# Substitutions in a minibinder for a HAD family hydrolase

The target is a HAD family hydrolase from Solirubrobacterales bacterium.

Target sequence: MRAVTYDFWNTLMWAEPGMMGELRRGQIELAAEGIGLELPPDAIEQGLLAIGELHSEAWMRGELFNPRDGADHFIASLGEGTAEKHADALTAALLLDSVQPDLNIAPEVEDTLEVLKENGIRTAIVCDVGLAPSTVLRRSLESAGLIGLFDAWAFSDEVGHYKPSPEIFRHALESIEVAPEHAVHVGDLRRTDVAGSRSFGMTAVRYTGLLEDDDHESAEADHVITSHSEILKILGLSA

Starting binder sequence: MRRLPNGRYLVYVRPTGDADIERRNRLALSSVVQDFQEGQLPRVRDSSSVLDARGRLVGLEFASEDDAEALLRHVRIALRR

The two are predicted to dock like this:
Amino acid sequence: MRAVTYDFWNTLMWAEPGMMGELRRGQIELAAEGIGLELPPDAIEQGLLAIGELHSEAWMRGELFNPRDGADHFIASLGEGTAEKHADALTAALLLDSVQPDLNIAPEVEDTLEVLKENGIRTAIVCDVGLAPSTVLRRSLESAGLIGLFDAWAFSDEVGHYKPSPEIFRHALESIEVAPEHAVHVGDLRRTDVAGSRSFGMTAVRYTGLLEDDDHESAEADHVITSHSEILKILGLSA
Amino acid sequence: MRRLPNGRYLVYVRPTGDADIERRNRLALSSVVQDFQEGQLPRVRDSSSVLDARGRLVGLEFASEDDAEALLRHVRIALRR
């Protein structure tokens, strides 16, 4: 094996429960106050839940719903007149342009990536983004000191495809010049990470250290790990 | 959490008489539900929203006790912040 690709959410990094939603709500509140826009009662909460539901439904069908689509939908829900005058400020708030979420690094990630790099193993991220755009996730990797440990990135809002589509895996592996039969994908979900990587000809590893997948209808990965350092054994490297 | 007569499980914001506490609990619930909608929590089968008269999210109903317990645990963590 010459490469390992990684999912982002609940594999490399994670957010405390509710933190991203609270952050997004607070940014919209600040933006509205700063431009003198009075929002209807409960409009922020109801609008955020609505775009989240649209995202979840589209993601499950393999249909793209990018963070910008969510921002556009939220602003449209406020009415065409007043909201259109303030679209730039509200969009910036919805996309978290001015804040950095306080994300946690999963255990053993940094040490494992350093060993992979020392052994000439190429690495890439393969991530379906939700309502926080790839720019926010890159800033989080940079703040965590992890960005220099990856050779390439495939974020769905940049590539235009969700897992399990082969296109997002192809983008990652072409960027690091490794054939699928020489690559491993590590992620937490059977439907996306496992199914997509295996169907693209990669070895699938399911990481369970942060989140246990509840999709019992999809096939299991080639390997299941609870700690990131277990990938080193799978690759025949020393821990 | 409450087991319903139809065998489903309800996680809900309890009426306390204190509007600030109820708002805090409701917003914590909706923030955690947004994690689920963004795929940051396991997808929960057979959940349905419980809305109040103003359309605000005040609870969720689940077929699975384990799923309801998972939501409640995450909401409790969010409230501690």
């Amino acid at each position: 094996m010459r490469a390992v690709t990684y999912d982002f959410w609940n594999t490399l990094m994670w957010a405390e429960p509710g933190m991203m939603g609270e952050l997004r709500r607070g940014q919209i509140e600040l933006a509205a106050e700063g431009i003198g826009l009075e929002l209807p009662p409960d409009a922020i909460e109801q609008g955020l839940l609505a775009i989240g539901e649209l995202h979840s439904e589209a993601w499950m069908r393999g249909e793209l719903f990018n963070p910008r689509d969510g921002a556009d939908h939220f602003i449209a829900s406020l009415g065409e007149g007043t909201a259109e005058k303030h679209a730039d400020a509200l969009t910036a708030a919805l996309l978290l342009d001015s804040v950095q979420p306080d994300l946690n690094i999963a255990p053993e990630v940094e040490d494992t990536l350093e060993v992979l790099k020392e052994n000439g193993i190429r690495t890439a991220i393969v991530c379906d983004v939700g309502l926080a755009p790839s720019t926010v996730l890159r800033r989080s990797l940079e703040s965590a000191g992890l960005i220099g440990l990856f050779d390439a990135w495939a974020f769905s809002d940049e590539v235009g495809h969700y897992k399990p589509s082969p296109e997002i895996f192809r983008h990652a592996l072409e960027s690091i010049e490794v054939a699928p039969e020489h690559a491993v994908h590590v992620g937490d979900l059977r439907r996306t990470d496992v199914a997509g990587s295996r169907s693209f000809g990669m070895t699938a590893v399911r990481y369970t250290g942060l989140l246990e997948d509840d999709d019992h209808e999809s096939a299991e990965a080639d390997h299941v790990i609870t700690s990131h350092s277990e990938i080193l054994k799978i690759l025949g490297l020393s821990a | 959490m409450r087991r319903l007569p139809n065998g489903r499980y309800l996680v809900y914001v309890r009426p306390t008489g204190d509007a600030d506490i109820e708002r805090r609990n409701r917003l914590a619930l909706s923030s955690v539900v947004q994690d689920f909608q963004e795929g940051q929590l396991p997808r929960v089968r057979d959940s349905s929203s419980v809305l109040d008269a103003r359309g605000r999210l005040v609870g969720l109903e689940f077929a699975s006790e384990d799923d309801a317990e998972a939501l409640l645990r995450h909401v409790r963590i969010a409230l501690r912040r």

All structures and binding outcomes here are computed predictions, not experimental measurements.

## Design 1

Problem: In the starting binder, the initial reference, Gln34 rests against target Leu48, while Arg54 forms a salt bridge with target Asp42 and a backbone hydrogen bond to Gln46. What does Gln34Asp + Arg54Gln do?

Solution: Predicted affinity decreases. Asp34 touches target Gly21 instead, and Gln54 keeps only the backbone bond. Binder Arg26 also loses its bridge to target Asp42. Weaker charge pairing may contribute, though neither substitution is tested alone.

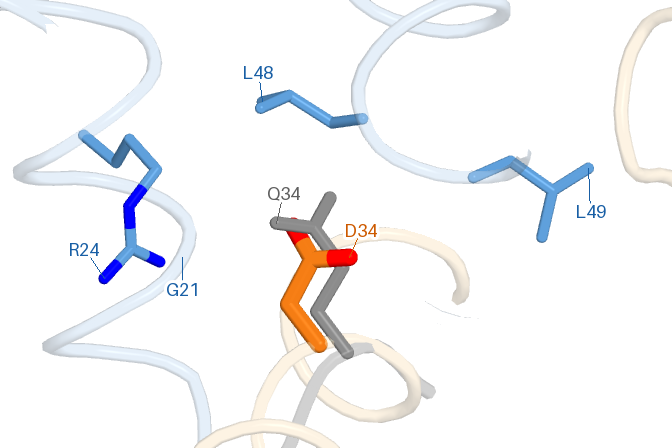
Gln34Asp near target Gly21, Arg24, Leu48 and Leu49, with the old side chain gray, the new one orange and target residues blue. The close-ups each come from a single predicted structure, whose polar contacts are dashed; the text follows the consensus of the predictions, so the two can differ.

## Design 2

Problem: Arg26, in the binder's first helix, makes salt bridges with target Asp42 and Glu45. How does Arg26Asn fare?

Solution: It ranks lower than the reference. Asn26 only grazes target Glu45, probably being too short and lacking the charge to engage this acidic patch.

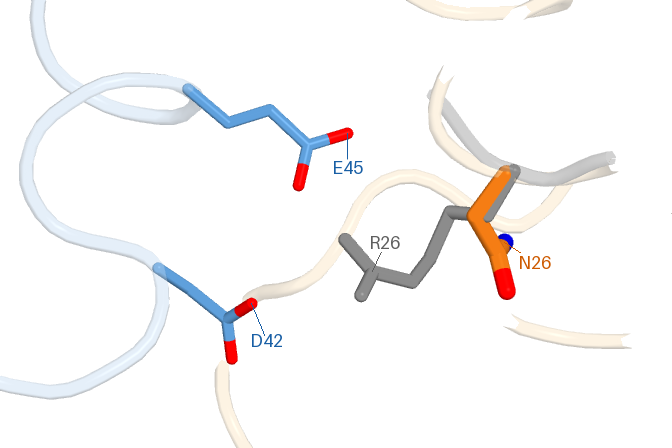
Arg26Asn beside target Asp42 and Glu45.

## Design 3

Problem: Glu38, in the same helix, pairs with target Arg24, lies against Leu131 and hydrogen-bonds to its backbone. What follows from Glu38Lys?

Solution: Predicted affinity decreases sharply, and the binder cannot be placed reliably. Lysine would likely repel target Arg24, and its side chain cannot accept hydrogen bonds as a carboxylate does.

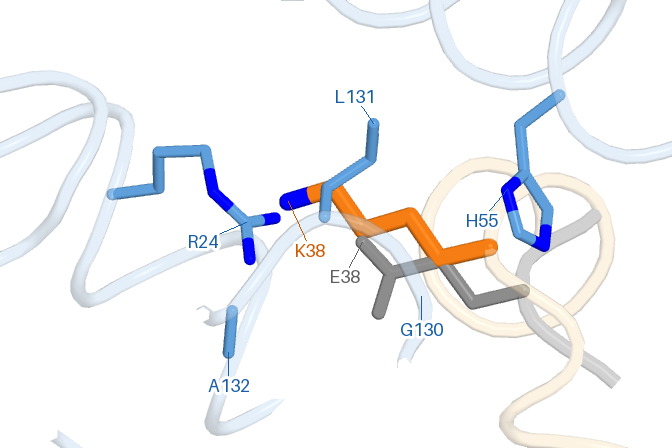
Glu38Lys laid onto the earlier design's pose, with target Arg24, His55, Gly130, Leu131 and Ala132.

## Design 4

Problem: Ile77, in the binder's third helix, leans on target Pro17. What is the effect of Ile77Ala?

Solution: The design ranks lower. Ala77 still touches the proline, but its methyl group presumably buries less of the nonpolar ring.

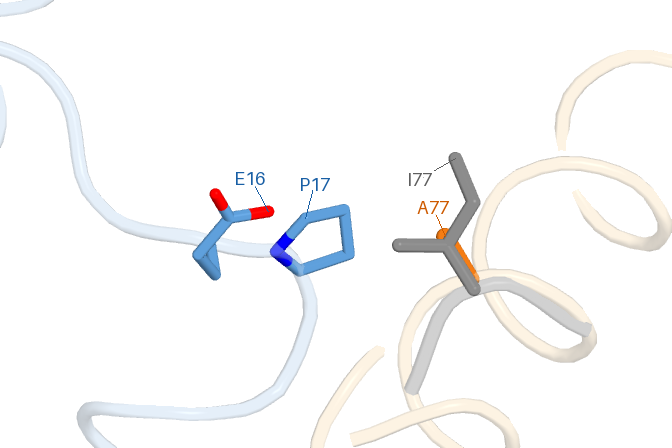
Ile77Ala next to target Glu16 and Pro17.

## Design 5

Problem: In the binder's first helix, Leu27 lies against target Arg25, and Asp35 hydrogen-bonds to the backbone of target Gly18. How does Leu27Ile + Asp35Glu compare?

Solution: Predicted affinity decreases. Ile27 keeps its contact, and Glu35 bonds along the target backbone from Gly18 to Gly21. However, binder Ser31 loses its hydrogen bond to target Arg25, and binder Arg23 comes close to that like charge. These costs may outweigh the added bonds.

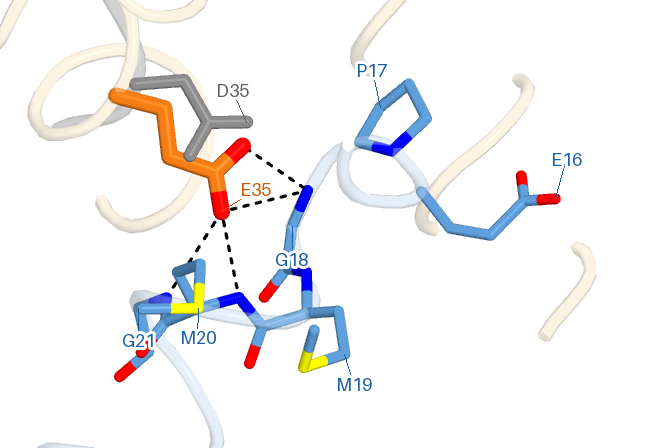
Asp35Glu with the target stretch from Glu16 to Gly21.

## Design 6

Problem: Ala78, in the binder's third helix, makes only faint contact with target Pro17 and Gly18. What happens with Ala78Glu?

Solution: It ranks far lower, with no dependable binding arrangement. A long, charged side chain may not fit so close to this target loop.

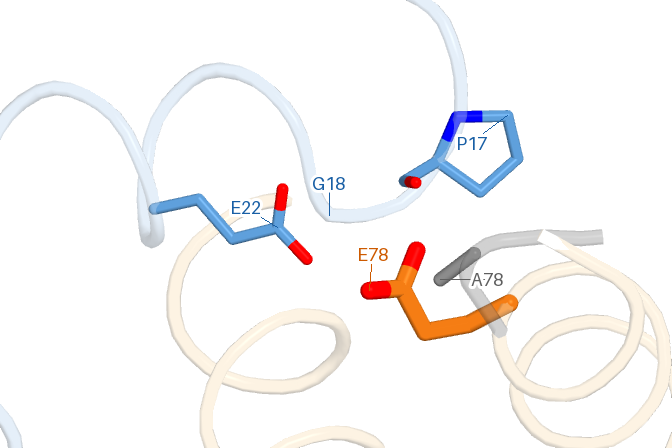
Ala78Glu near target Pro17, Gly18 and Glu22.

## Design 7

Problem: Pro42, in the binder's second helix, contacts target Leu211, and the binder's loop residue Arg56 rests on target Asp42. What does Pro42Ser + Arg56Lys bring?

Solution: A decrease in predicted affinity. Lys56 adds a salt bridge to target Asp42, but Ser42 has no lasting contact. Losing proline's nonpolar surface or rigidity could be responsible, although the two effects of this pairing cannot be separated.

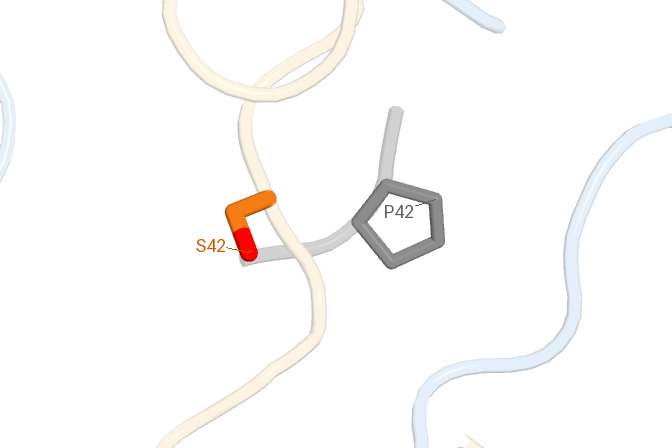
Pro42Ser, with the old binder laid onto the new pose and no target residue close enough to draw.

## Design 8

Problem: Leu57, in a binder loop, sits against target Leu49. How does Leu57Glu rank?

Solution: Far lower than the reference, and the model finds no trustworthy placement. The likely cause is replacing a hydrophobic contact with a charge, close to the acidic target Glu45.

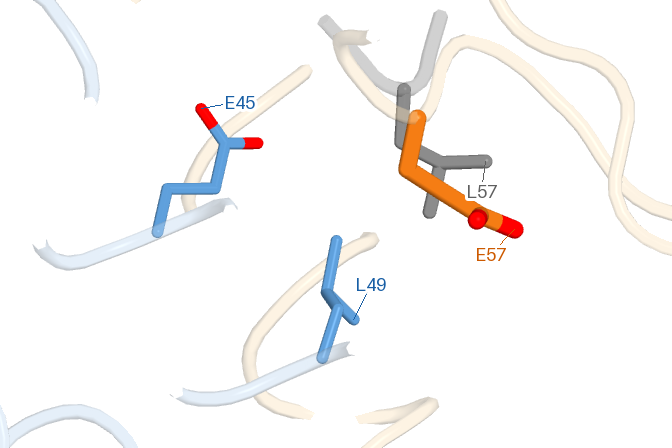
Leu57Glu beside target Glu45 and Leu49.

## Design 9

Problem: Binder Leu27 contacts target Arg25, and binder Arg56 contacts target Asp42. What results from Leu27Lys + Arg56Leu?

Solution: Predicted affinity decreases. Lys27 scarcely reaches the arginine, while Leu56 still touches the aspartate. Binder Gln40 also loses its contacts with target Trp9 and Asn10. Both substitutions plausibly worsen the charge match, adding a positive group near a base and removing one near an acid.

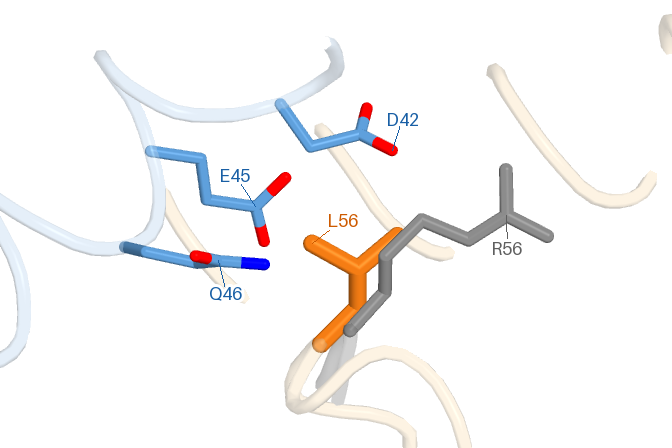
Arg56Leu with target Asp42, Glu45 and Gln46.

## Design 10

Problem: Binder Asp35 bonds to the backbone of target Gly18, and binder Ala78 brushes target Pro17 and Gly18. What about Asp35Glu + Ala78Lys?

Solution: This design ranks much lower, and its position on the target is uncertain. Glu35 was compatible with a defined complex in design 5, so Lys78 is the likelier cause. Together with design 6, this suggests that position 78 has little room for a long side chain of either charge.

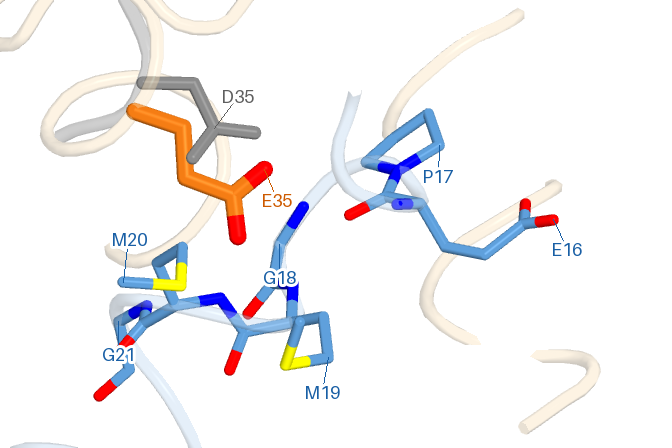
Asp35Glu laid onto the earlier design's pose, with target Glu16 through Gly21.

## Design 11

Problem: Gln37, in the binder's first helix, hydrogen-bonds to the backbone of target Leu49 and lies against Gly52 and Glu53. What does Gln37Leu do?

Solution: Predicted affinity increases, and this design becomes the reference. Leu37 gives up the hydrogen bond but covers target Gly52, Glu53 and Ser56. Glycine leaves an open spot on the target helix, which probably suits a nonpolar side chain.

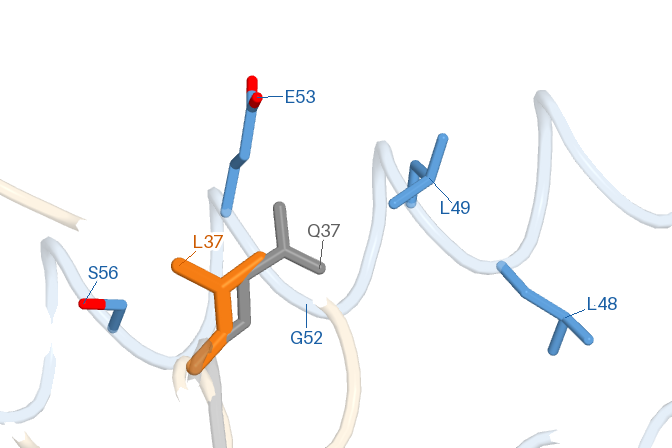
Gln37Leu with target Leu48, Leu49, Gly52, Glu53 and Ser56.

## Design 12

Problem: Binder Leu37 covers target Gly52, Glu53 and Ser56, while Gln40, in the following binder loop, has no persistent contact in this reference. How does Leu37Gln + Gln40Glu fare?

Solution: It ranks lower, so Leu37 stays. Gln37 touches target Gly52 and makes a backbone hydrogen bond with His55, while Glu40 only skims target Leu211. Undoing design 11 probably explains some of the decrease, leaving the role of Glu40 unclear.

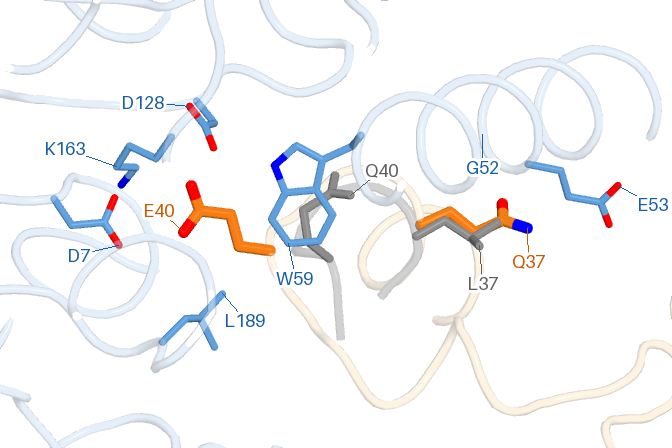
Leu37Gln + Gln40Glu with target Asp7, Gly52, Glu53, Trp59, Asp128, Lys163 and Leu189.

## Design 13

Problem: The binder's loop residue Leu41 just reaches target Leu211, and Leu51, in its third strand, has no consistent target contact. What is the effect of Leu41Arg + Leu51Arg?

Solution: The pair ranks higher, and both substitutions enter the reference. Arg41 lies against target Leu211, and Arg51 forms a salt bridge with target Glu53. Binder Asp35 also gains hydrogen bonds to the backbone of target Met19 and Met20. Arginine's reach and charge may help, but neither position can be credited alone.

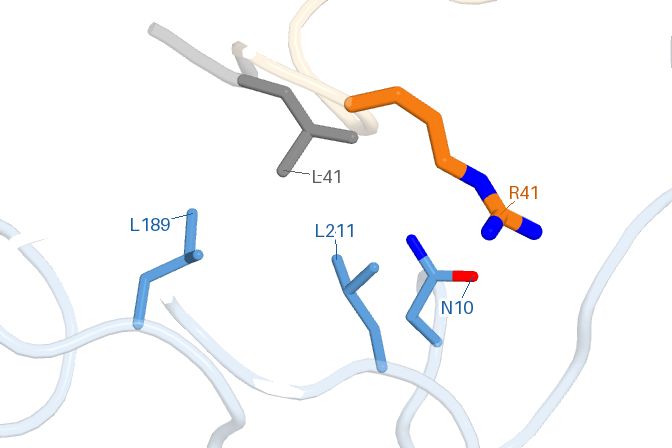
Leu41Arg near target Asn10, Leu189 and Leu211.

## Design 14

Problem: Binder Pro42 has no stable contact in this reference, and His74, in the binder's third helix, rests on target Pro17. What follows from Pro42Lys + His74Asp?

Solution: Predicted affinity increases, and the reference takes on both substitutions. Lys42 lies against target Asp214 and Asp215, while Asp74 keeps the proline contact. Binder Arg81 gains a salt bridge to target Glu16, and binder Asp67 is no longer close to target Asp214. Better charge matching is a plausible reason, though each substitution's share is unknown.

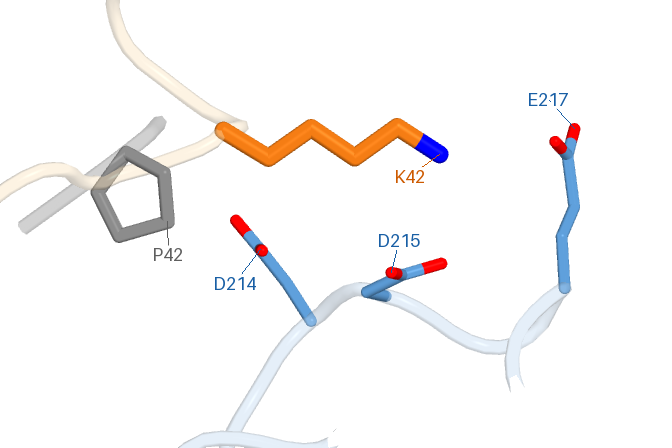
Pro42Lys with target Asp214, Asp215 and Glu217.

## Design 15

Problem: Binder Leu57 still sits against target Leu49. How does Leu57Arg compare?

Solution: It ranks far lower. Arg57 forms a salt bridge with target Glu53 but gives up Leu49, and binder Val32, Arg54 and Arg81 lose contacts too. Since glutamate also ranks far lower here, the position appears to need hydrophobic packing rather than either charge.

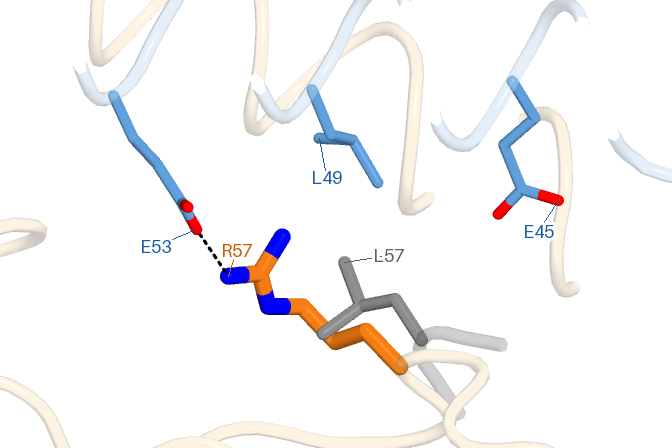
Leu57Arg with target Glu45, Leu49 and Glu53.

## What the predictions favor

The best binder is design 14, which carries Gln37Leu + Leu41Arg + Pro42Lys + Leu51Arg + His74Asp. It ranks far higher than the start, and its interface is predicted with confidence.

Final binder sequence: MRRLPNGRYLVYVRPTGDADIERRNRLALSSVVQDFLEGQRKRVRDSSSVRDARGRLVGLEFASEDDAEALLRDVRIALRR

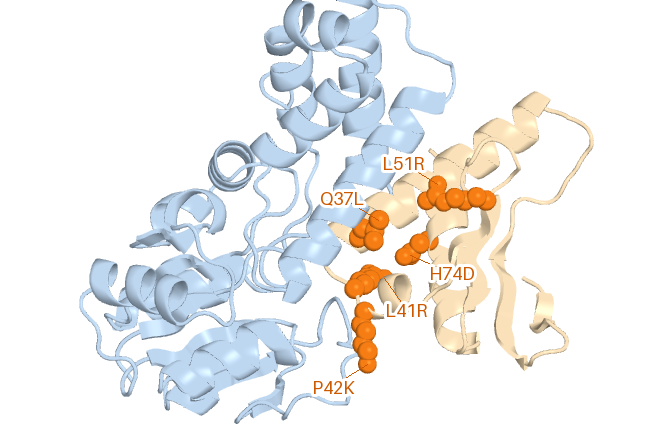
The whole final complex, with the target pale blue, the binder pale orange and side chains that differ from the start as orange spheres.

The predictions favor an interface built on the binder's first helix, with acidic Glu38 facing target Arg24 and the backbone around Leu131, and basic Arg26 facing target Asp42 and Glu45. Binder Asp35 bonds to the target backbone from Gly18 to Gly21.

Sizeable nonpolar side chains are preferred at binder positions 37, 57 and 77, against target Gly52, Leu49 and Pro17 respectively. Long basic residues at binder positions 41, 42 and 51 accompany higher predicted affinity, facing target Leu211, Asp214 and Asp215, and Glu53, though they are tested only in paired substitutions.

The predictions argue most strongly against reversing the charge at binder position 38, placing either charge at 57, or replacing the small Ala78 with a long, charged residue. An added salt bridge is not expected to make up for the hydrophobic contact with target Leu49.